# Fitting a minibinder to an archaeal Lrp/AsnC regulator

How can a small protein cover a patch of oily side chains while also satisfying the charges and exposed backbone around it? This site on an archaeal Lrp/AsnC family transcriptional regulator poses that problem, with isoleucines and phenylalanines lying beside lysines, asparagines and a proline-glycine loop.

The target sequence is: MDEIDMKILDILREDAKTPYYRIAEKVGIGTTTVHSRIQKLIKEGIIERFTTLINYEKLGYDAFFVLGLSVEPDKIEDVAKKISEYDEVQMVGVTTGAHDIVVEVLGENNKTIGKFINEKIKTIEGVRLNPGSIDISFFTEIYKHTHGIKLVK

The starting binder, 70 residues long, is: GLSAEQRYENMAMKVYVYFISQDNDKFDYDDILYMLEEAGEDGDGYVTLEEFKKHAPEDVTEAYKDVLNQ

Predicted structure:
């Protein structure tokens, strides 16, 4: 992977629908070469997939939370895998610090998500049940929500 | 910034999840939200423990106290 590949990735990260001829102009190579470099980046797994960011709030999904879970040490992997099966779950991470597992959850409203936590999360073998073992945090302000870093300065 | 209504809703959810963590099904989200809205009827979305205890059973008040101290 060279600096030209990094420039292509930076352009696609900003707008994946950027026409290949426009990418070619910006990086100073032929359009056919842009195509072959992108195909190689896909084949090597550097570009994992093309997907779409959806504004779920405009679709009526008004509840977005972070859960912190206390979990029995020998159950952490099993619990994380089980949690990852639920569509409401946007991210699951095994963490250090105050929590053993951190989960991002998306749903229609607080009542729906509360029911999900009570019926699906609390019931997983290994999730501790004591005061504060399931902790919830809200976003009051979001200043940035993007993935990735610029590769070429 | 959150509206007063959003603050009551967020706090109700925090208290409800606190009950969930204790495997306590006695009160649901709507019950706790009602108690918070009653305690904060003229408020800005912030309910003191003293205000809350006038509108909630002791076990919910203790949960609220613990949540406020987190």
């Amino acid at each position: 992977m060279d600096e030209i590949d990094m420039k292509i990735l930076d352009i696609l990260r900003e707008d994946a629908k950027t026409p290949y001829y426009r990418i070619a102009e910006k990086v100073g190579i032929g359009t056919t070469t842009v195509h072959s470099r992108i195909q190689k980046l896909i084949k090597e797994g550097i570009i994992e997939r093309f997907t779409t960011l959806i504004n779920y709030e405009k679709l009526g999904y008004d509840a977005f939370f972070v859960l912190g879970l206390s979990v029995e040490p020998d159950k952490i992997e099993d619990v994380a895998k089980k949690i990852s099966e639920y569509d409401e779950v946007q991210m699951v991470g095994v963490t250090t610090g105050a929590h053993d597992i951190v989960v991002e959850v998306l749903g229609e409203n607080n009542k729906t998500i509360g029911k999900f936590i009570n019926e699906k999360i609390k019931t997983i073998e290994g999730v501790r049940l004591n005061p504060g073992s399931i902790d919830i945090s809200f976003f009051t302000e979001i200043y940035k929500h993007t993935h990735g870093i610029k590769l070429v300065k | 910034g959150l509206s007063a209504e959003q603050r009551y809703e967020n706090m109700a959810m925090k208290v409800y999840v606190y009950f969930i963590s204790q495997d306590n099904d006695k009160f649901d989200y709507d019950d706790i939200l009602y108690m918070l809205e009653e305690a904060g009827e003229d408020g800005d979305g912030y309910v003191t423990l003293e205000e809350f205890k006038k509108h909630a059973p002791e076990d919910v008040t203790e949960a609220y106290k613990d949540v406020l101290n987190q």

The binder's first helix lies across the patch, and its second helix meets the target's Asn110 and Lys111. All structures and outcomes here are a model's predictions, plausible but untested by experiment. Each design is made from, and compared with, the best one so far, called the reference.

## 1. Met13 and Asp66

What happens with leucine in place of the binder's Met13 and isoleucine in place of its Asp66? Met13, on the first helix, touches the target's Phe65, Asn110, Ile113, Gly114, Ile136 and Phe138. Asp66, on the fourth, has no lasting contact.

The result is a predicted gain, and this design becomes the reference. Leu13 keeps the target's Asn110, Ile136 and Phe138 as neighbors. Binder Asn10 gains a hydrogen bond to target Asn110, while binder Tyr18 and Ser21 lose touch with target Gly132. Leucine is less flexible than methionine and may cost less to hold still, but either replacement could be responsible.

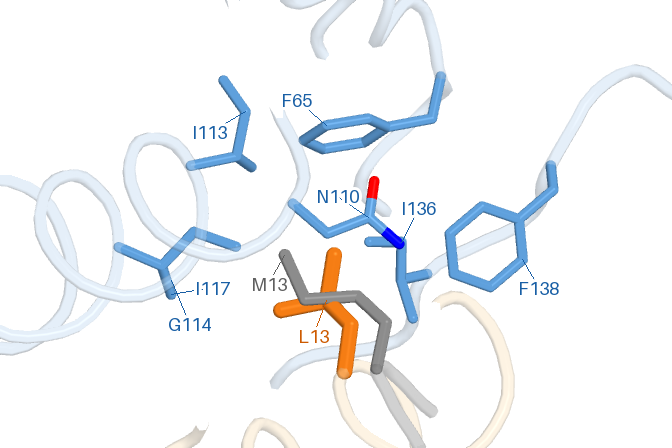
Leucine (orange) in place of Met13 (gray), among target residues (blue) including Phe65, Ile136 and Phe138. Throughout, dashed lines are the polar contacts of just the one model drawn; some don't hold up in repeat predictions, and the text doesn't count them.

## 2. Leu13 and Asp30

How does the binder fare with lysine in place of Leu13 and glutamine in place of Asp30? Leu13 rests on the target's Ile136 and Phe138, and Asp30, on the second helix, forms a salt bridge with target Lys111.

It is far less likely to bind, by the model, which cannot place it reliably. Burying a charge among nonpolar groups is probably costly, and neutral glutamine cannot keep the salt bridge.

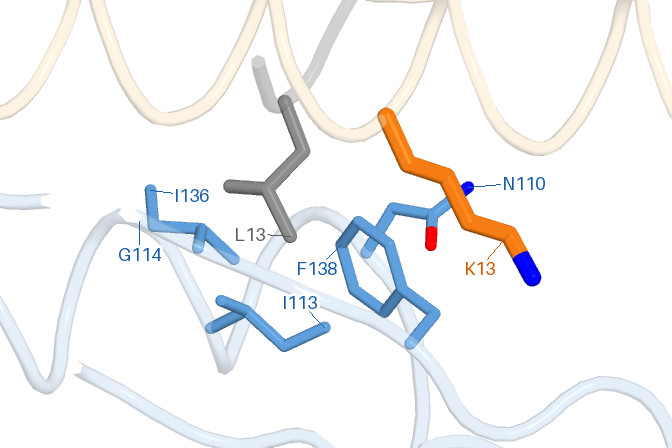
Lysine in place of Leu13, with the target's Ile113, Ile136 and Phe138.

## 3. Ile20, Gln22 and Tyr29

What about tryptophan in place of Ile20, tyrosine in place of Gln22 and glutamine in place of Tyr29? Late in the binder's first helix, Ile20 meets the target's Ile117, Asn118 and Lys122, and Gln22 meets target Pro131. Tyr29, on the second helix, lies against the target's Asn110 and Lys111.

A large predicted loss follows, with no dependable binding position. Tryptophan may be too bulky here and glutamine lacks tyrosine's broad face, though the effects cannot be separated.

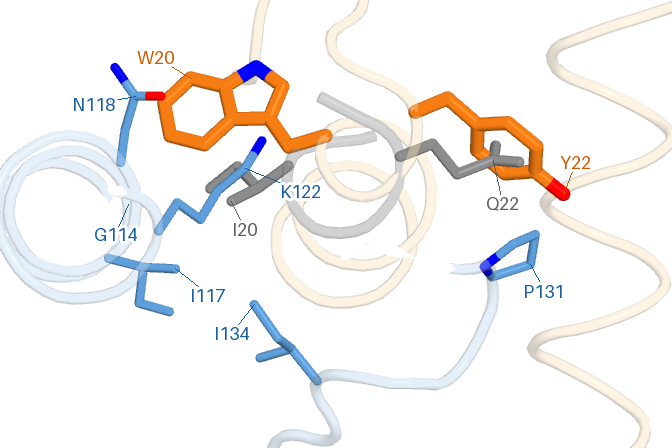
Tryptophan in place of Ile20 and tyrosine in place of Gln22, near the target's Ile117, Lys122 and Pro131.

## 4. Tyr16 and Asp30

What comes of lysine in place of the binder's Tyr16 and serine in place of its Asp30? Tyr16 reaches from the first helix over target Gly114, while Asp30 pairs with target Lys111.

By the model, binding becomes much less likely, and the arrangement is uncertain. Glycine leaves room for a ring to lie against a helix. Losing that cover may hurt, as may adding positive charge near the target's lysines while removing an acid.

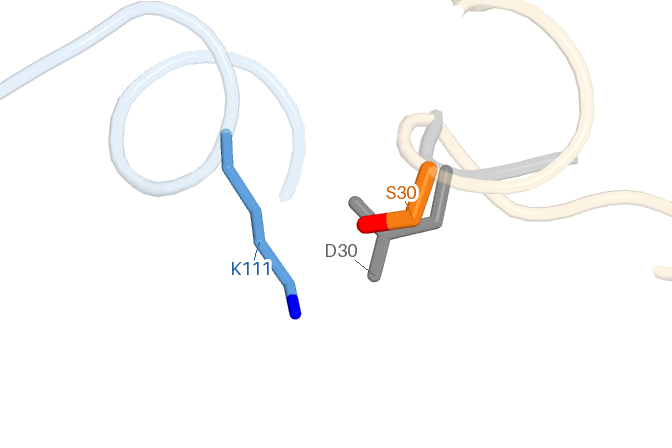
Serine in place of Asp30, beside the target's Lys111.

## 5. Tyr16 and Tyr29

How do valine in place of Tyr16 and phenylalanine in place of Tyr29 compare with the reference? The first binder tyrosine covers target Gly114, and the second leans on the target's Asn110 and Lys111.

The predicted loss is large, and no trustworthy complex emerges. Valine is short and less suited to a helix, which may explain it, but the hydroxyl missing at position 29 could also matter.

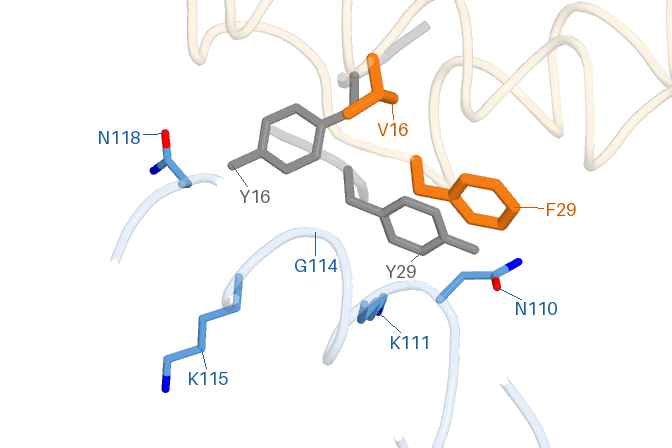
Valine in place of Tyr16 and phenylalanine in place of Tyr29, with the target's Asn110, Lys111 and Gly114.

## 6. Gly1, Leu13 and Lys14

What if the binder carries isoleucine in place of Gly1, phenylalanine in place of Leu13 and arginine in place of Lys14? Gly1, at the chain's tip, makes a backbone hydrogen bond to target Glu141. Leu13 sits on the target's Ile136 and Phe138, which Lys14 only grazes.

This design is far less likely to bind, by the model, and its placement is unresolved. One possibility is that a rigid ring fits poorly where methionine and leucine can settle.

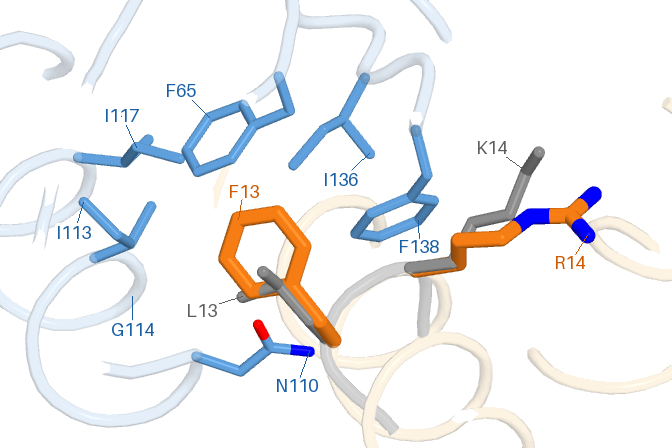
Phenylalanine in place of Leu13 and arginine in place of Lys14, laid onto the reference's pose near the target's Phe65, Ile136 and Phe138.

## 7. Lys14 and Asp30

Where do histidine in place of Lys14 and tryptophan in place of Asp30 take the binder? Lys14 brushes the target's Ile136 and Phe138, and Asp30 offsets the charge of target Lys111.

They bring a large predicted loss and leave no reliable contacts to inspect. Because Lys14 touches so lightly, exchanging a salt bridge for a bulky ring seems the likelier cause.

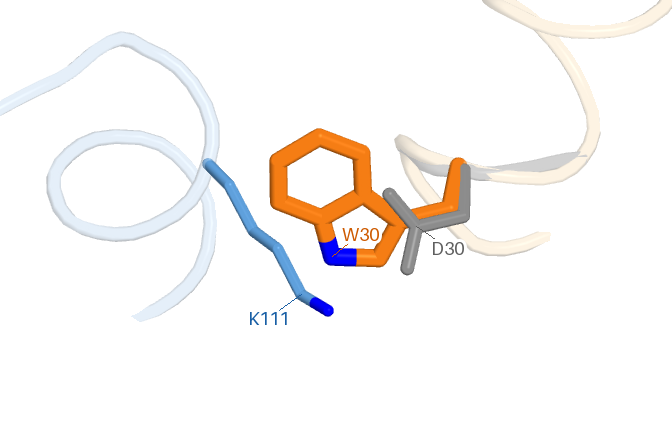
Tryptophan in place of Asp30, laid onto the reference's pose beside the target's Lys111.

## 8. Ile20 and Tyr29

What is the effect of valine in place of the binder's Ile20 and arginine in place of its Tyr29? Ile20 nestles by the target's Ile117, Asn118 and Lys122, and Tyr29 by the target's Asn110 and Lys111.

Binding is much less likely, by the model, with no clear way of docking. Valine may fall short of its neighbors, and arginine may be repelled by target Lys111.

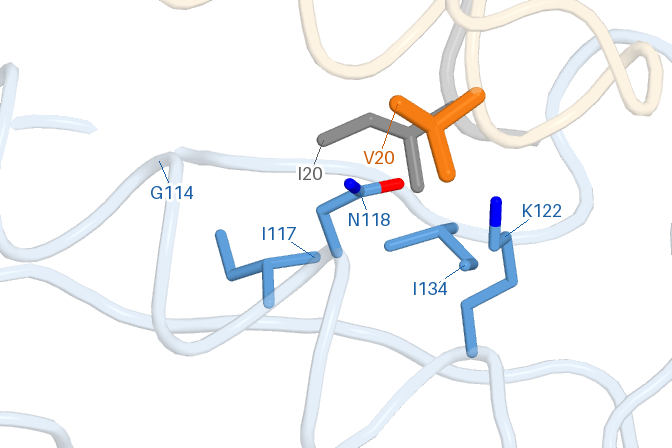
Valine in place of Ile20, laid onto the reference's pose with the target's Ile117, Asn118 and Lys122.

## 9. Asn10, Leu13 and Ile20

How does the binder's first helix respond to methionine in place of Asn10, threonine in place of Leu13 and aspartate in place of Ile20? Asn10 hydrogen-bonds to target Asn110 and, like Leu13, touches target Phe138. Ile20 covers target Ile117.

Together they give a large predicted loss and no settled position. Two nonpolar contacts turn polar while a hydrogen-bonding amide disappears, so the chemistry is probably mismatched in several places.

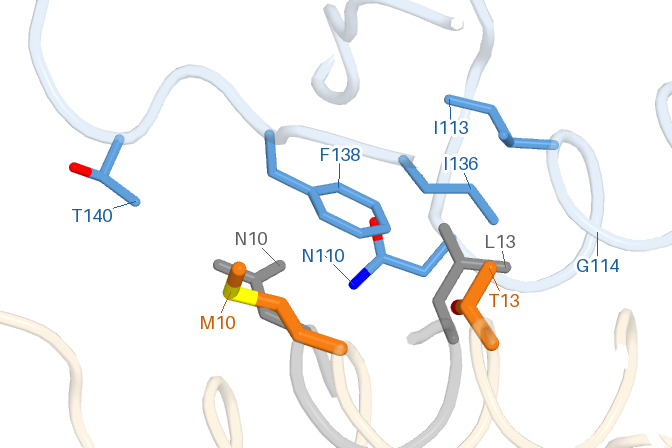
Methionine in place of Asn10 and threonine in place of Leu13, near the target's Asn110, Ile136 and Phe138.

## 10. Tyr29 and Asp30

What follows from lysine in place of Tyr29 and methionine in place of Asp30? Both original binder residues touch target Lys111, one with a ring and the other with an opposite charge.

By the model, the design is far less likely to bind, and its contacts cannot be trusted. Facing a target lysine with another lysine, and no acid alongside, plausibly turns attraction into repulsion.

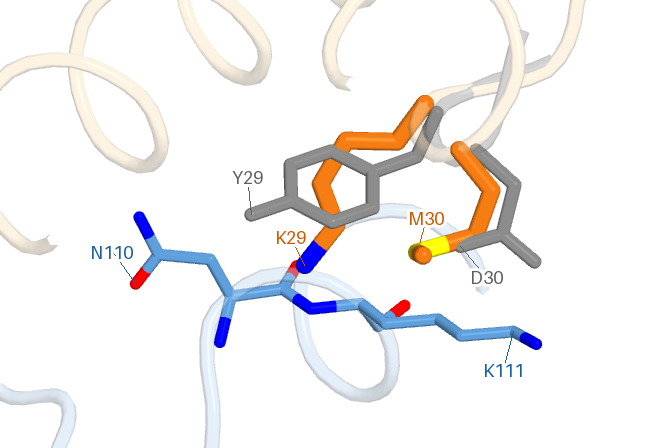
Lysine in place of Tyr29 and methionine in place of Asp30, laid onto the reference's pose by the target's Asn110 and Lys111.

## 11. Ser21 and Val60

What changes with alanine in place of both Ser21 and Val60? Near the end of the binder's first helix, Ser21 touches target Ile134 and hydrogen-bonds to the backbone of target Asn130 through both its backbone and its side chain. Val60, on the fourth helix, makes no regular contact.

This is a predicted gain, and both replacements enter the reference. Ala21 loses the side-chain bond but keeps the other contacts, and binder Leu13 now reaches target Ile113. Alanine favors helices and has no hydroxyl to strip of water, which may outweigh the lost bond. Either position could supply the benefit.

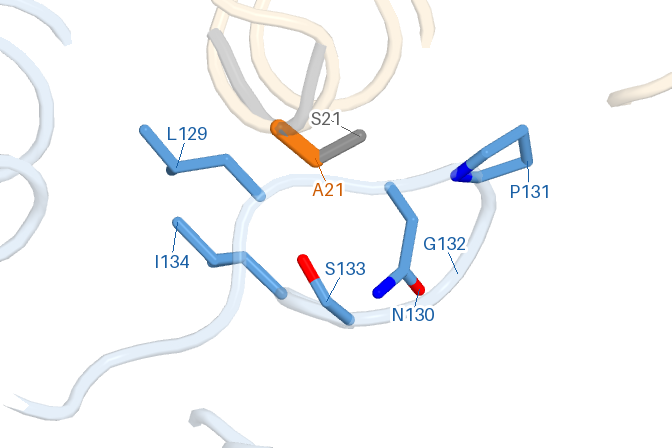
Alanine in place of Ser21, beside the target's Asn130, Pro131 and Ile134.

## 12. Lys14, Tyr18 and Asp42

How does the binder do with alanine in place of Lys14, glutamate in place of Tyr18 and lysine in place of Asp42? In this reference, Lys14 lies against the target's Ile136 and Phe138, and Tyr18, a helical turn along, skims target Pro131. Asp42, in a loop, has no steady partner on the target.

It is more likely to bind, by the model, and becomes the reference. Ala14 still touches target Phe138, and binder Val17 gains contact with target Asp135. Glu18 rests on target Pro131 and hydrogen-bonds to the backbone of target Gly132. That bond may secure the loop, although no replacement is tested alone.

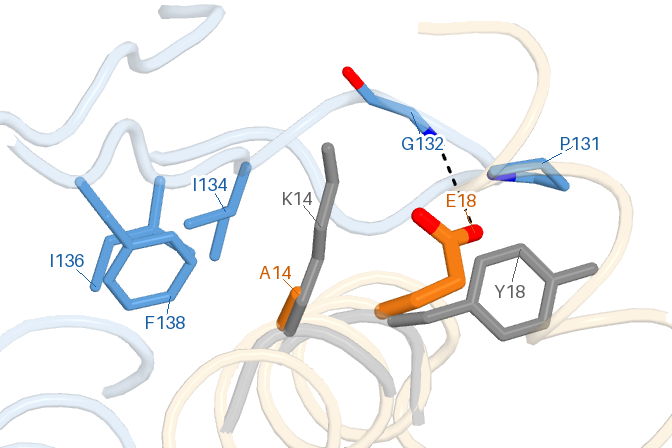
Alanine in place of Lys14 and glutamate in place of Tyr18, with the target's Pro131, Gly132 and Phe138.

## 13. Gly1 and Glu18

What do histidine in place of Gly1 and aspartate in place of Glu18 do? These binder positions hydrogen-bond to the target's Glu141 and Gly132, respectively.

They produce a predicted loss. His1 keeps the backbone bond, but Asp18 hardly reaches the target's Pro131 and Gly132, and binder Val17 loses target Asp135. Aspartate has glutamate's charge but is one carbon shorter, so reach is the likely problem.

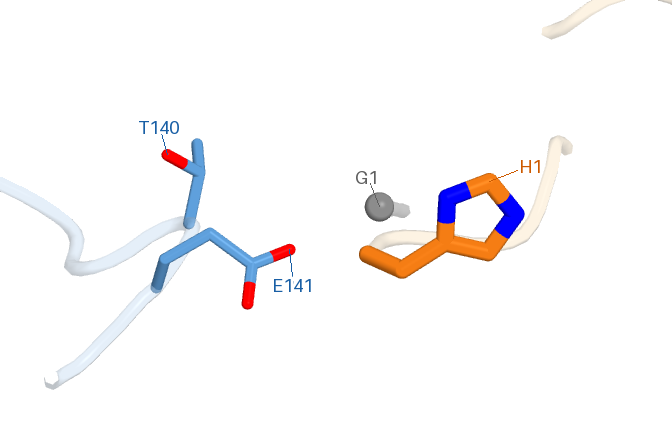
Histidine in place of Gly1, near the target's Thr140 and Glu141.

## 14. Gly1 and Glu58

What if histidine in place of Gly1 comes with alanine in place of Glu58? The binder's Gly1 bonds to target Glu141, while its Glu58, on the fourth helix, has no consistent contact.

The prediction is about level, and the reference stays. His1 preserves the backbone bond, which needs no particular side chain. This points toward Asp18 as the cause of the previous loss.

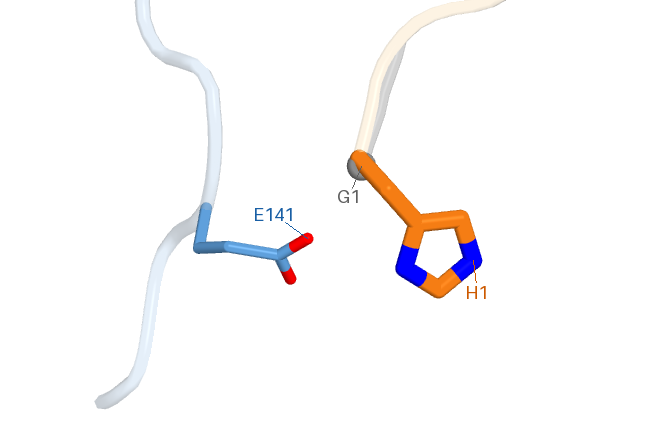
Histidine in place of Gly1, beside the target's Glu141.

## 15. Gly1 and Glu41

And how does histidine in place of Gly1 combine with lysine in place of Glu41? Binder Gly1 has its bond to target Glu141, and binder Glu41 sits in a loop without lasting target contact.

The design is about as likely to bind as the reference, by the model, and is not kept. The backbone bond persists, and the reversed charge probably lies too far from the interface to matter.

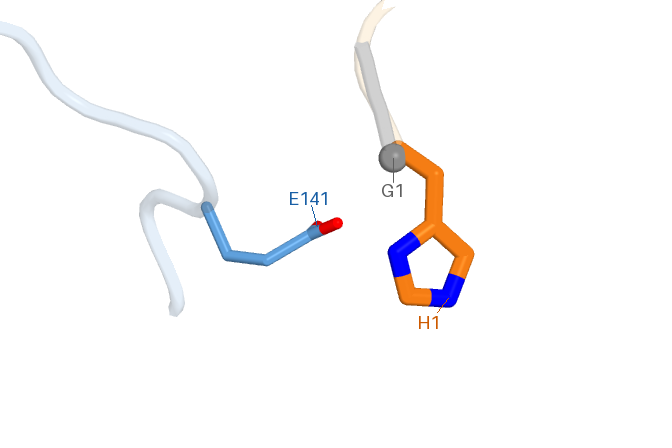
The target's Glu141, with histidine in place of the binder's Gly1.

## 16. Gly1, Glu9 and Ile20

What results from leucine in place of both Gly1 and Glu9, with glutamine in place of Ile20? The binder's Gly1 and first-helix Glu9 make backbone hydrogen bonds to the target's Glu141 and Asn110, respectively. Ile20 presses against the target's Ile117, Asn118 and Lys122.

The outcome is a large predicted loss. Leu1 touches target Glu141 without the bond, while Leu9 keeps its own. Gln20 trades its packing for a hydrogen bond to target Lys122. Binder Gln70 picks up target Asp135, but binder Leu13, Ala14 and Val17 lose the target's Ile136, Phe138 and Asp135, respectively. A polar residue at position 20 may loosen the seating of the whole helix.

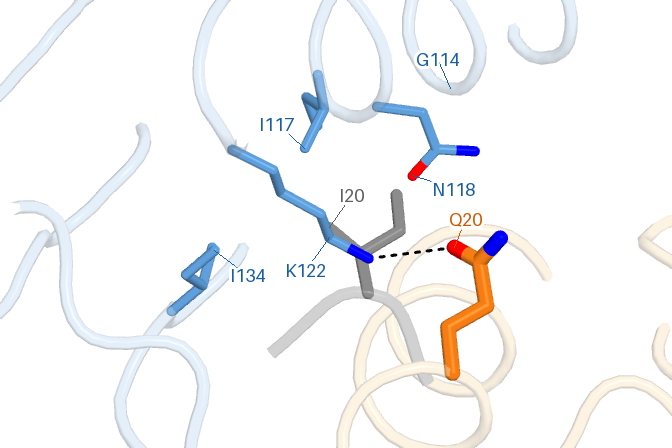
Glutamine in place of Ile20, among the target's Ile117, Asn118 and Lys122.

## What this target wants from a binder

Design 12 is the best overall. It carries Leu13, Ala14, Glu18, Ala21, Lys42, Ala60 and Ile66, has a confidently predicted interface, and is far more likely to bind than the start, by the model.

Its sequence is: GLSAEQRYENMALAVYVEFIAQDNDKFDYDDILYMLEEAGEKGDGYVTLEEFKKHAPEDATEAYKIVLNQ

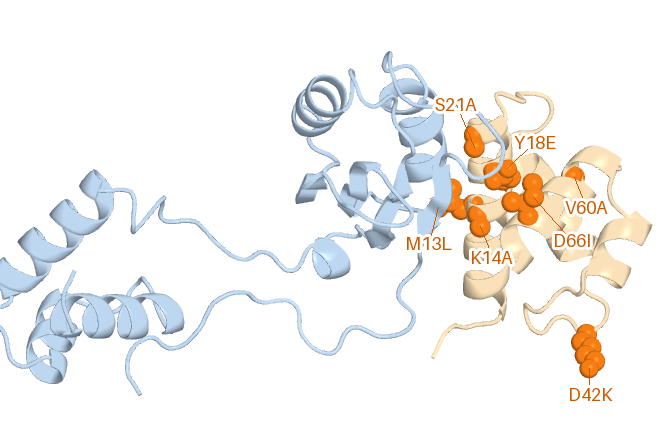
The final complex, with the target pale blue, the binder pale orange and side chains that differ from the start as orange spheres.

The predictions favor a binder helix with a stripe of medium-sized nonpolar side chains: Leu13 against the target's Phe65, Ile113, Ile136 and Phe138, Val17 along the strand from target Ile134 to Ile136, and Ile20 against target Ile117. Beside this stripe, alanine suffices at binder positions 14 and 21, and Tyr16 covers target Gly114.

Around the edge, they favor polar partners with enough reach. The binder's Asn10, Glu18 and Ala21 backbone hydrogen-bond to the target's Asn110, Gly132 and Asn130, respectively. Its Asp23 pairs with target Lys122, and its Tyr29 and Asp30 meet target Lys111. Position 1 tolerates histidine as well as glycine.

The predictions disfavor designs with polar or aromatic residues at binder positions 13 and 20, a shorter acid at 18, positive charge at 29, or the loss of Tyr16 or Asp30. Since every replacement comes with others, these are inferences about a pattern: a closely fitted nonpolar center, with acids facing the target's lysines and loop backbone.